The binder covered one face of a helical pair on the target, a RelE/ParE family toxin of a type II toxin-antitoxin system from Microbacterium. This surface mixed aliphatic side chains with polar and charged ones, and it extended onto a neighbouring strand and loop. All structures and outcomes here were computed rather than measured, so the binding effects may be mistaken.

Target sequence: MTKKWVRTRTTAETELQSAIAYYLDEGAADAALGLVDEFEAALDAIGSHPTIGSPRLEIELGIPGVRVFALRTYPYVIIYFDTPEFVDVRHVLHSSRDIPNRLAD

The starting design, a 77-residue minibinder, met the target with its second and third helices and served as the first working design.

Starting sequence: MSAEEIKARLDAKFAAIEEALASGDLDDDEKDNLAEELFSVLKEIAKGVFASGLLDDAEQERYLSRYRAILEKLEAQ

Structure prediction before any mutation:
């Protein structure tokens, strides 16, 4: 199995960590740990299959290589770029957020 | 692991991250590495502080508050 290196940018890391800390603050430690597990599994899947995420934003916004992977259990999406050398994870956003507007920033 | 061992380990990790942030002038690779270290700390807080039941509510809040302060500083870099 050929896995691509997956790089998580500081912005994506802090966005994920804020979500996890939110669950902890709400007293939902099991949910927080589940989010950790599902996110790590998602990165593993993306590294193994970099085209697994939806190319919709590439089509809609004309941004080459951008893909969106929605977590199954949690209302979060991973926004990443499939580059020739590695996967570049740029954001971890709540599904209710205006994703095109966040990418324009 | 005992509550005292969990606290000692977390306190040491926090101090190291806080020192690195206090130096300022982190490049992108250093920020990425520090964010990864901070993720490791968050996982240990979730398992050792919250899920373990070994620390009381006040200590849980203290660790999460310290974590959030570091996260905010990293975001500002």
């Amino acid at each position: 199995m050929t896995k691509k290196w997956v790089r998580t940018r500081t912005t994506a890391e802090t966005e994920l960590q804020s979500a996890i800390a939110y669950y902890l603050d709400e007293g939902a430690a099991d949910a927080a740990l589940g989010l950790v597990d599902e996110f790590e599994a998602a990165l593993d899947a993306i590294g193994s299959h970099p085209t697994i995420g939806s190319p919709r934003l590439e089509i809609e916004l004309g941004i080459p290589g951008v893909r969106v992977f929605a977590l199954r259990t949690y209302p979060y999406v991973i926004i990443y770029f499939d580059t020739p050398e590695f996967v570049d994870v740029r954001h971890v956003l709540h599904s209710s957020r205006d994703i095109p507007n966040r990418l324009a920033d | 692991m005992s509550a005292e061992e969990i606290k000692a380990r977390l306190d040491a990790k926090f101090a190291a991250i806080e020192e690195a942030l206090a130096s300022g002038d982190l490049d992108d690779d250093e920020k990425d590495n520090l964010a990864e270290e901070l993720f490791s700390v968050l996982k240990e807080i979730a398992k050792g502080v919250f899920a373990s039941g070994l620390l009381d509510d006040a200590e849980q809040e203290r660790y999460l508050s310290r974590y959030r302060a570091i996260l905010e500083k990293l975001e500002a870099q």

## Y67V

Against the target, the Y67V mutant was predicted to perform far worse than the working design. Binder Tyr67, in helix 3, had rested against target Gln17 and hydrogen-bonded to it. Valine is short and has no hydroxyl, so it probably could do neither, although the mutant could not be placed reliably on the target.

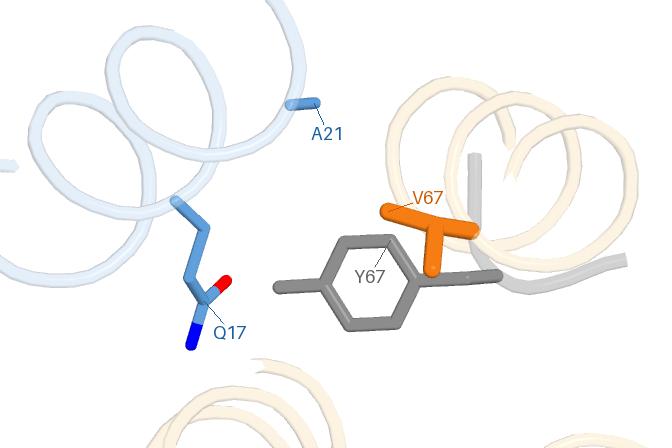
Y67V beside target Gln17 and Ala21, with the old side chain gray, the new one orange and target residues blue. These views use one predicted model apiece and draw its polar contacts as dashes; the text counts only contacts that most of the models share.

## F50M+E61N+E75Q

There was reason to expect that F50M+E61N+E75Q made binding much weaker. Binder Phe50 had lain against target Leu24 and binder Glu75 against target Thr14, while Glu61 had no lasting contact. No dependable complex emerged, and the loss could not be assigned to any one mutation.

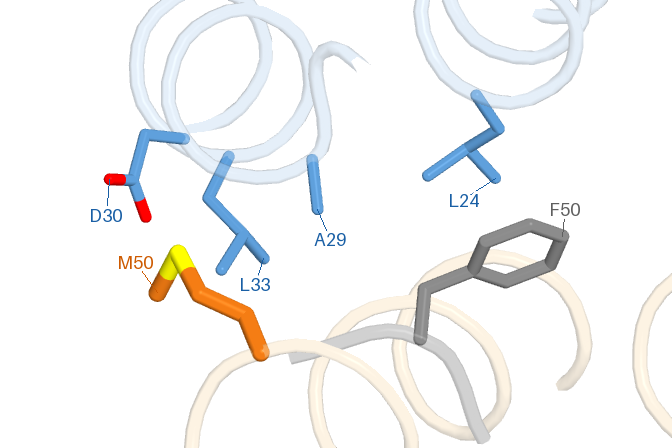
F50M laid onto the earlier design's pose, near target Leu24, Ala29, Asp30 and Leu33.

## A35S+A51M+L64I

Given A35S+A51M+L64I, the model expected greatly diminished binding. Binder Ala35 had fitted against target Thr10 and Glu13, its backbone hydrogen-bonded to Gln17. Binder Ala51 had grazed target Ala29 and Leu33, and binder Leu64 had covered target Leu24 and Asp25. A hydroxyl at 35 or a β-branch at 64 may have crowded a close fit, but the mutant's placement was too uncertain to tell.

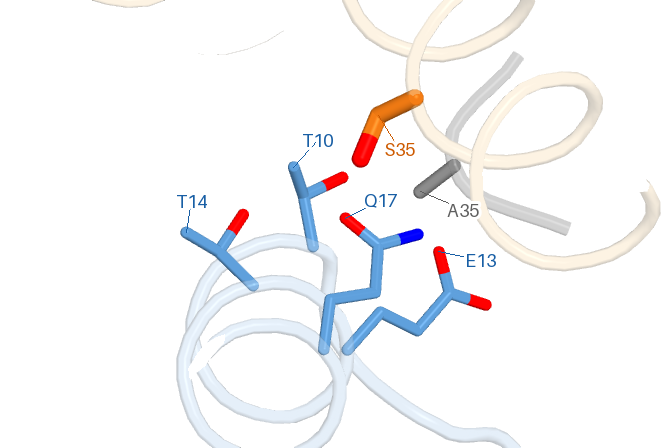
A35S with target Thr10, Glu13, Thr14 and Gln17.

## D32F+L42Q+R68Q

The predicted binding call for D32F+L42Q+R68Q was a large loss. Binder Asp32 had formed a salt bridge with target Arg7 and hydrogen bonds with Thr10. Binder Leu42 had sat against target Gln17 and Ile20, and binder Arg68 had hydrogen-bonded to the backbone of target Ala21. Stripping polar groups from 32, making 42 polar or shortening 68 could each have hurt, and no trustworthy pose distinguished them.

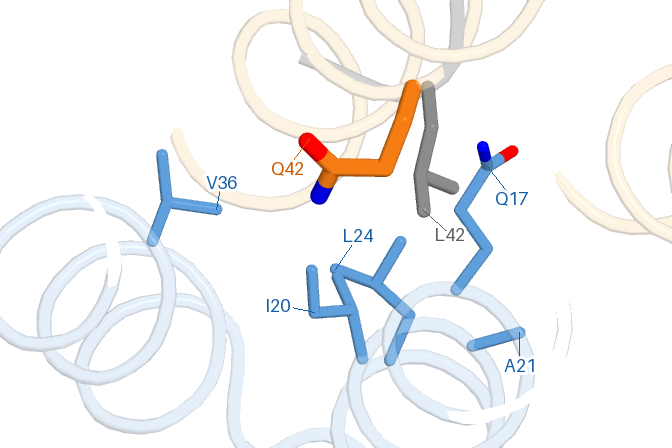
L42Q laid onto the earlier design's pose, near target Gln17, Ile20, Ala21, Leu24 and Val36.

## F39Y

F39Y was predicted to render the binder far more potent at binding the target. Binder Phe39, in helix 2, had nestled among target Leu16, Gln17, Ile20 and Val36. Tyrosine gave up Val36 but kept the others and added a hydrogen bond to target Glu40. This suggested that the site suited a ring with a polar tip, able to cover the hydrophobic floor and reach the acid at its rim. The mutant became the working design.

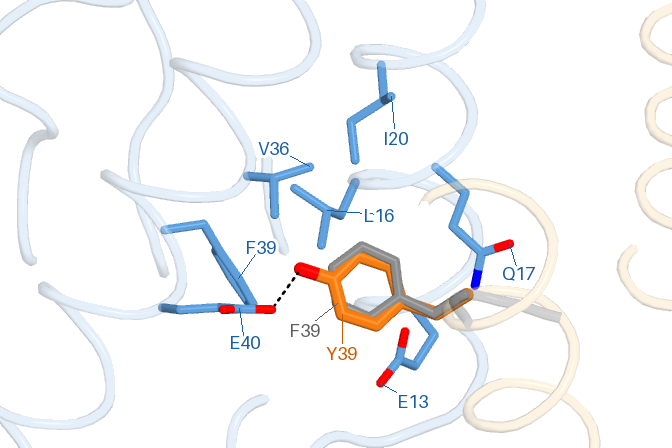
F39Y among target Leu16, Gln17, Ile20, Val36 and Glu40.

## D32E

The D32E form performed far worse than the working design in the prediction. In that design, binder Asp32 paired with target Arg9 and made a network of hydrogen bonds to Thr10. The longer glutamate paired with Arg7 instead and held Thr10 only through its own backbone, while binder Lys31 and Ala35 also lost contact with Thr10. Loosening around that threonine may have contributed in this background, and the mutant was dropped.

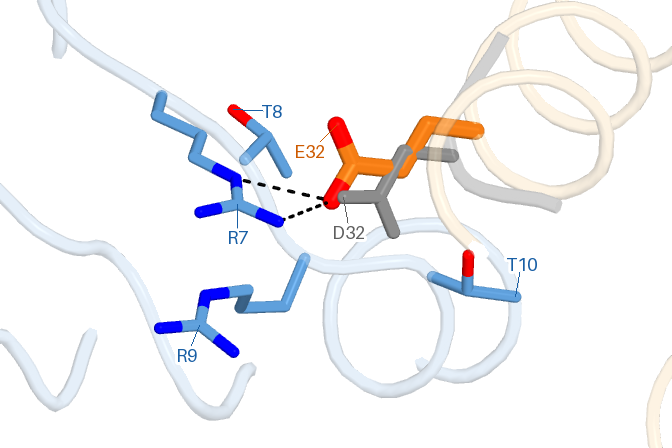
D32E beside target Arg7, Thr8, Arg9 and Thr10.

## D32E+R68K+E75V

There was reason to expect that D32E+R68K+E75V made binding stronger. Binder Glu32 again paired with target Arg7, with the same losses at Thr10, but now also lay against Arg7 and Arg9. In helix 3, Lys68 kept the salt bridge to target Asp25 that Arg68 had made in the working design, and Val75 replaced glutamate against target Thr14.

Since D32E alone had fared badly, the gain evidently needed one or both helix 3 mutations. Valine may suit the methyl group of Thr14 better than an acid does, but neither mutation was tested alone. All three were carried into the working design.

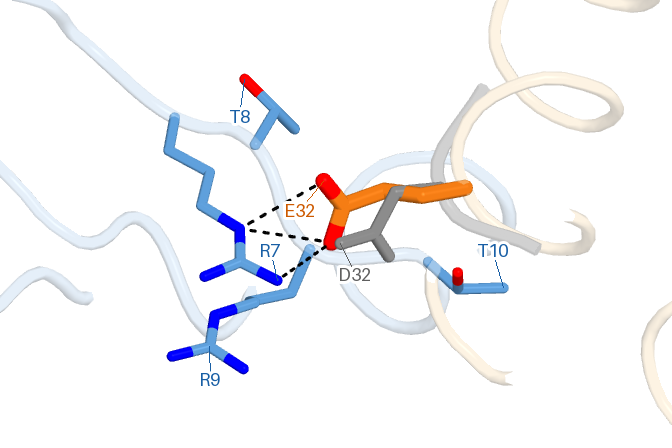
D32E in the triple mutant, beside target Arg7, Thr8, Arg9 and Thr10.

## Y39F

Given the reversion Y39F, the model expected diminished binding. The binder's ring regained target Val36 but lost the hydrogen bond to Glu40, and binder Glu32 no longer lay against target Arg7. This supported the value of the hydroxyl in a second background, and Tyr39 stayed.

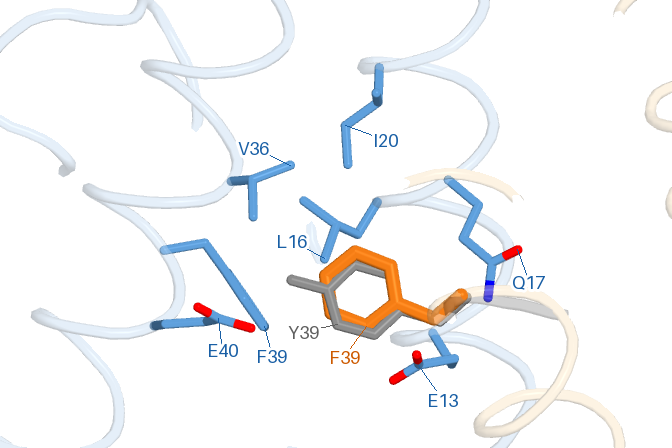
Y39F among target Leu16, Gln17, Ile20, Val36 and Glu40.

## L71T

The computed call for L71T was a large loss of binding. Binder Leu71 had leaned on target Thr14, whereas the shorter threonine made no lasting contact. Distant contacts shifted too: binder Phe50 moved from target Leu24 to Asp30 and Leu33, and binder Leu64 left target Asp25. The leucine thus appeared to help seat the whole binder.

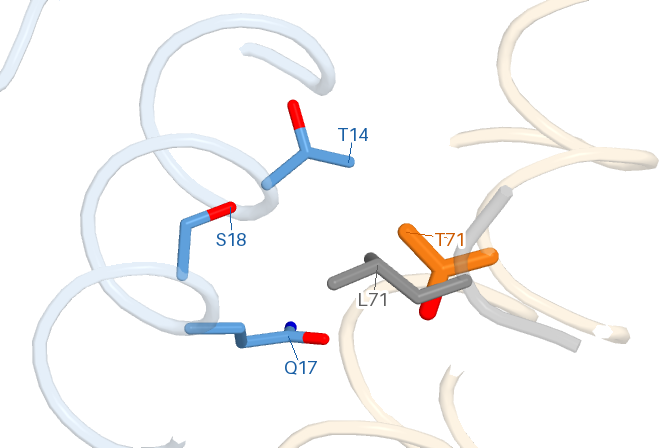
L71T near target Thr14, Gln17 and Ser18.

## F50Y

F50Y was predicted to leave the binder about as potent at binding the target as before. At the far end of binder helix 2, both rings lay on target Leu24. The added hydroxyl found no partner, which probably explained why it brought no benefit here. Phe50 was kept.

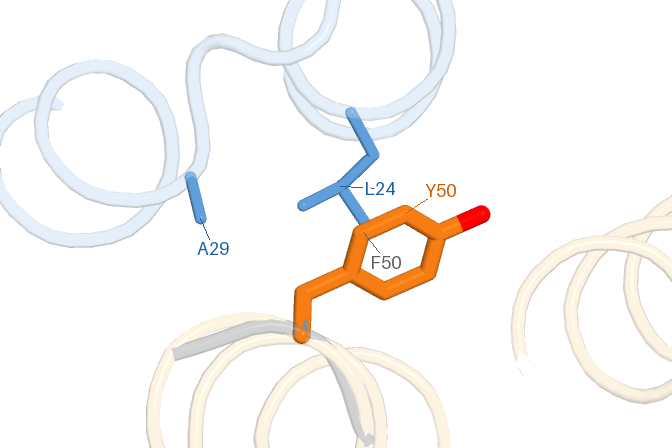
F50Y beside target Leu24 and Ala29.

## A51M

Against the target, the A51M form was computed to perform on a par with the working design. Binder Ala51 had only brushed target Ala29 and Leu33, while methionine settled against both and against Asp30. Extra contact at this edge apparently added little, perhaps because ordering a flexible side chain has a cost. It was not adopted.

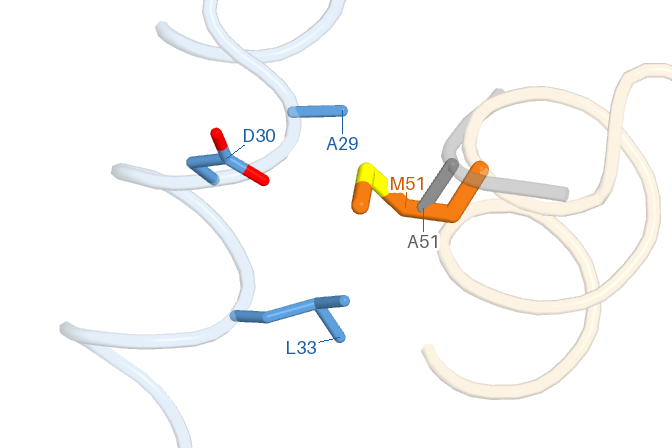
A51M with target Ala29, Asp30 and Leu33.

## L38H

There was reason to expect that L38H made binding much weaker. Leucine and histidine at this helix 2 position both just skimmed target Gln17, and binder Leu71 even gained a contact with target Ser18. The contacts did not explain the loss. Leu38 may have supported the binder's own hydrophobic packing, for which a polar ring would be a poor substitute.

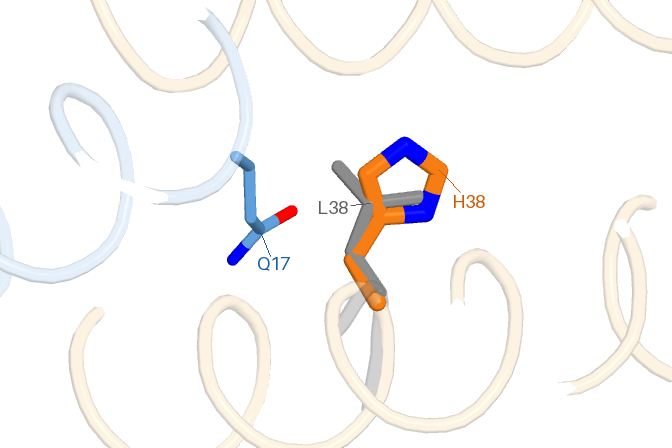
L38H near target Gln17.

## K43E

Given K43E, the model expected sharply diminished binding. Binder Lys43 had stretched across target Val36 to a salt bridge with Glu40. The mutant had no reliable docking position, but the charge reversal would be expected to turn that attraction into repulsion, at the same acid that Tyr39 engaged.

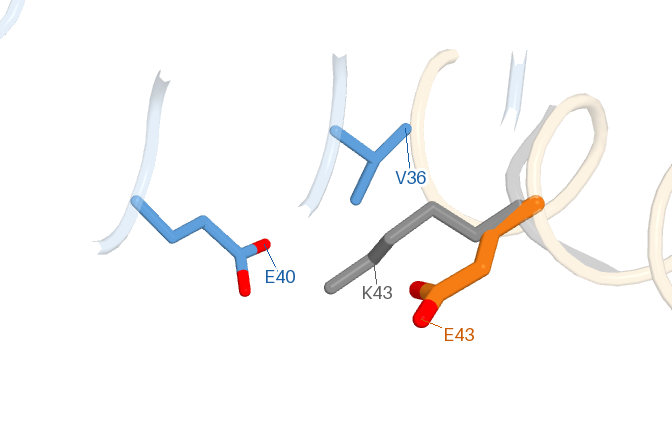
K43E laid onto the earlier design's pose, near target Val36 and Glu40.

## E32Q

The predicted binding call for E32Q was essentially no change. Binder Glu32 had lain along target Arg7 and Arg9, forming a salt bridge with Arg7. Glutamine traded these contacts for hydrogen bonds to the backbone of target Thr8 and Thr10 and to the Thr10 side chain. Neutral polar contacts seemed able to stand in for the charge here. Glu32 remained.

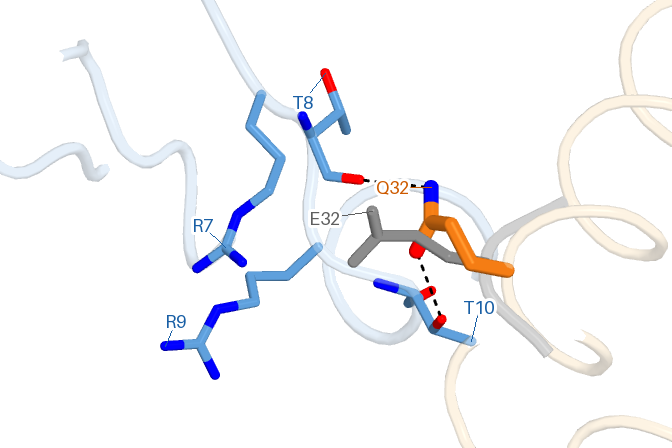
E32Q beside target Arg7, Thr8, Arg9 and Thr10.

## G48S+F50Y+L64V

G48S+F50Y+L64V was predicted to render the binder far less potent at binding the target. Binder position 48 made no lasting contact before or after. Tyr50 shifted from target Leu24 to Ala29, Asp30 and Leu33, and Val64 kept Leu24 but lost Asp25. Binder Glu32 also lost its packing on target Arg7 and Arg9 and its hydrogen bond to Thr10. As F50Y alone had been neutral, suspicion fell on the other mutations or on the combination.

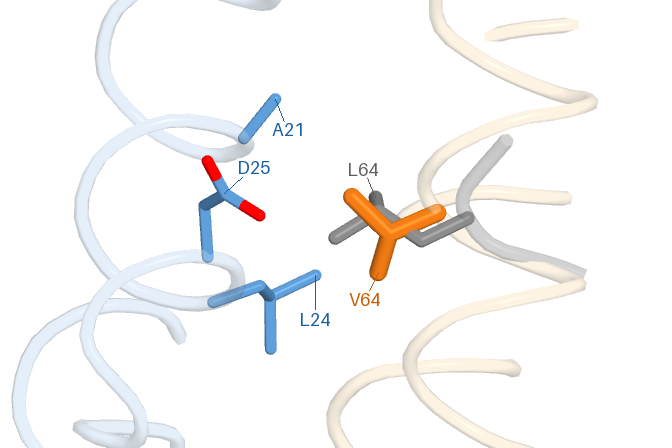
L64V near target Ala21, Leu24 and Asp25.

## E36H+F50Y+L64V

The E36H+F50Y+L64V form was predicted to perform far worse than the working design. Binder His36 removed the like-charge pairing of Glu36 with target Glu13 but scarcely reached that residue. Tyr50 lay on target Leu24 and Ala29, Val64 lost Leu24 and only grazed Asp25, and binder Glu32 left target Arg9. Every mutant that replaced Leu64 with a β-branched residue had fared badly, hinting that leucine's shape mattered, though none isolated the change.

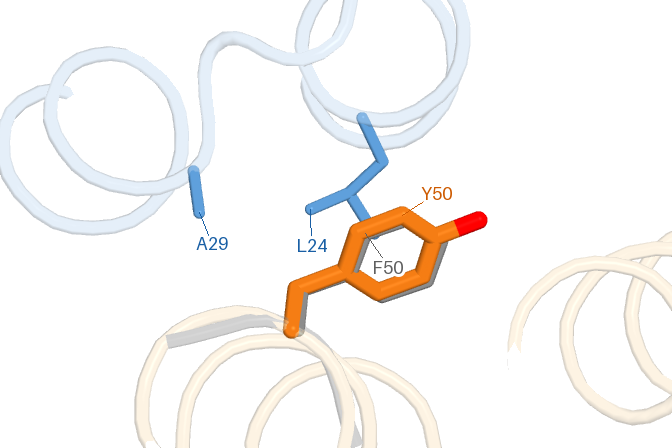
F50Y in the triple mutant, beside target Leu24 and Ala29.

## What the predictions favored

The best design overall carried D32E+F39Y+R68K+E75V. It had a confidently modelled interface and was predicted to bind far better than the starting design.

Final sequence: MSAEEIKARLDAKFAAIEEALASGDLDDDEKENLAEELYSVLKEIAKGVFASGLLDDAEQERYLSRYKAILEKLVAQ

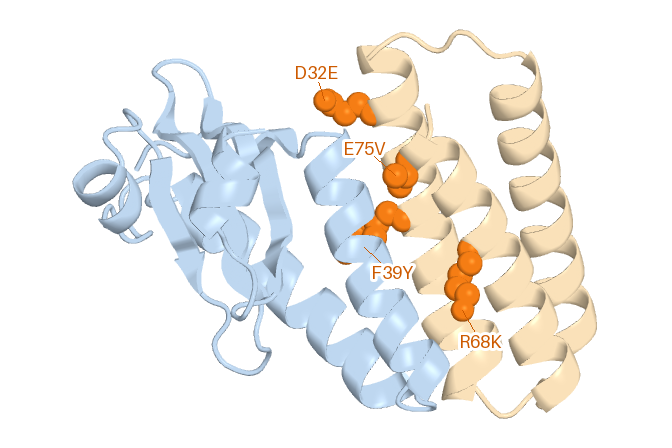
The final complex, with the target pale blue, the binder pale orange and the side chains that differ from the start as orange spheres.

On helix 2, the predictions favored hydrophobic cover for target Leu16, Ile20, Leu24 and Leu33, supplied by binder Tyr39, Leu42, Ala46 and Phe50. Target Glu40 was best met by both the Tyr39 hydroxyl and the positive charge of Lys43. On helix 3, they favored Tyr67 hydrogen-bonded to target Gln17, Leu71 against Thr14 and, less certainly, Leu64 over Leu24 and Asp25. A basic residue at 68 paired with target Asp25, and Lys68 and Val75 were supported only together.

Binder position 32 suited a polar side chain facing target Arg7 to Thr10, with glutamate and glutamine comparable once Lys68 and Val75 were present. Tyrosine at 50 or methionine at 51 was tolerated without predicted gain. The changes to avoid were an acid at 43, small side chains at 67 or 71, histidine at 38, loss of the hydroxyl at 39, and lengthening Asp32 without the accompanying helix 3 mutations.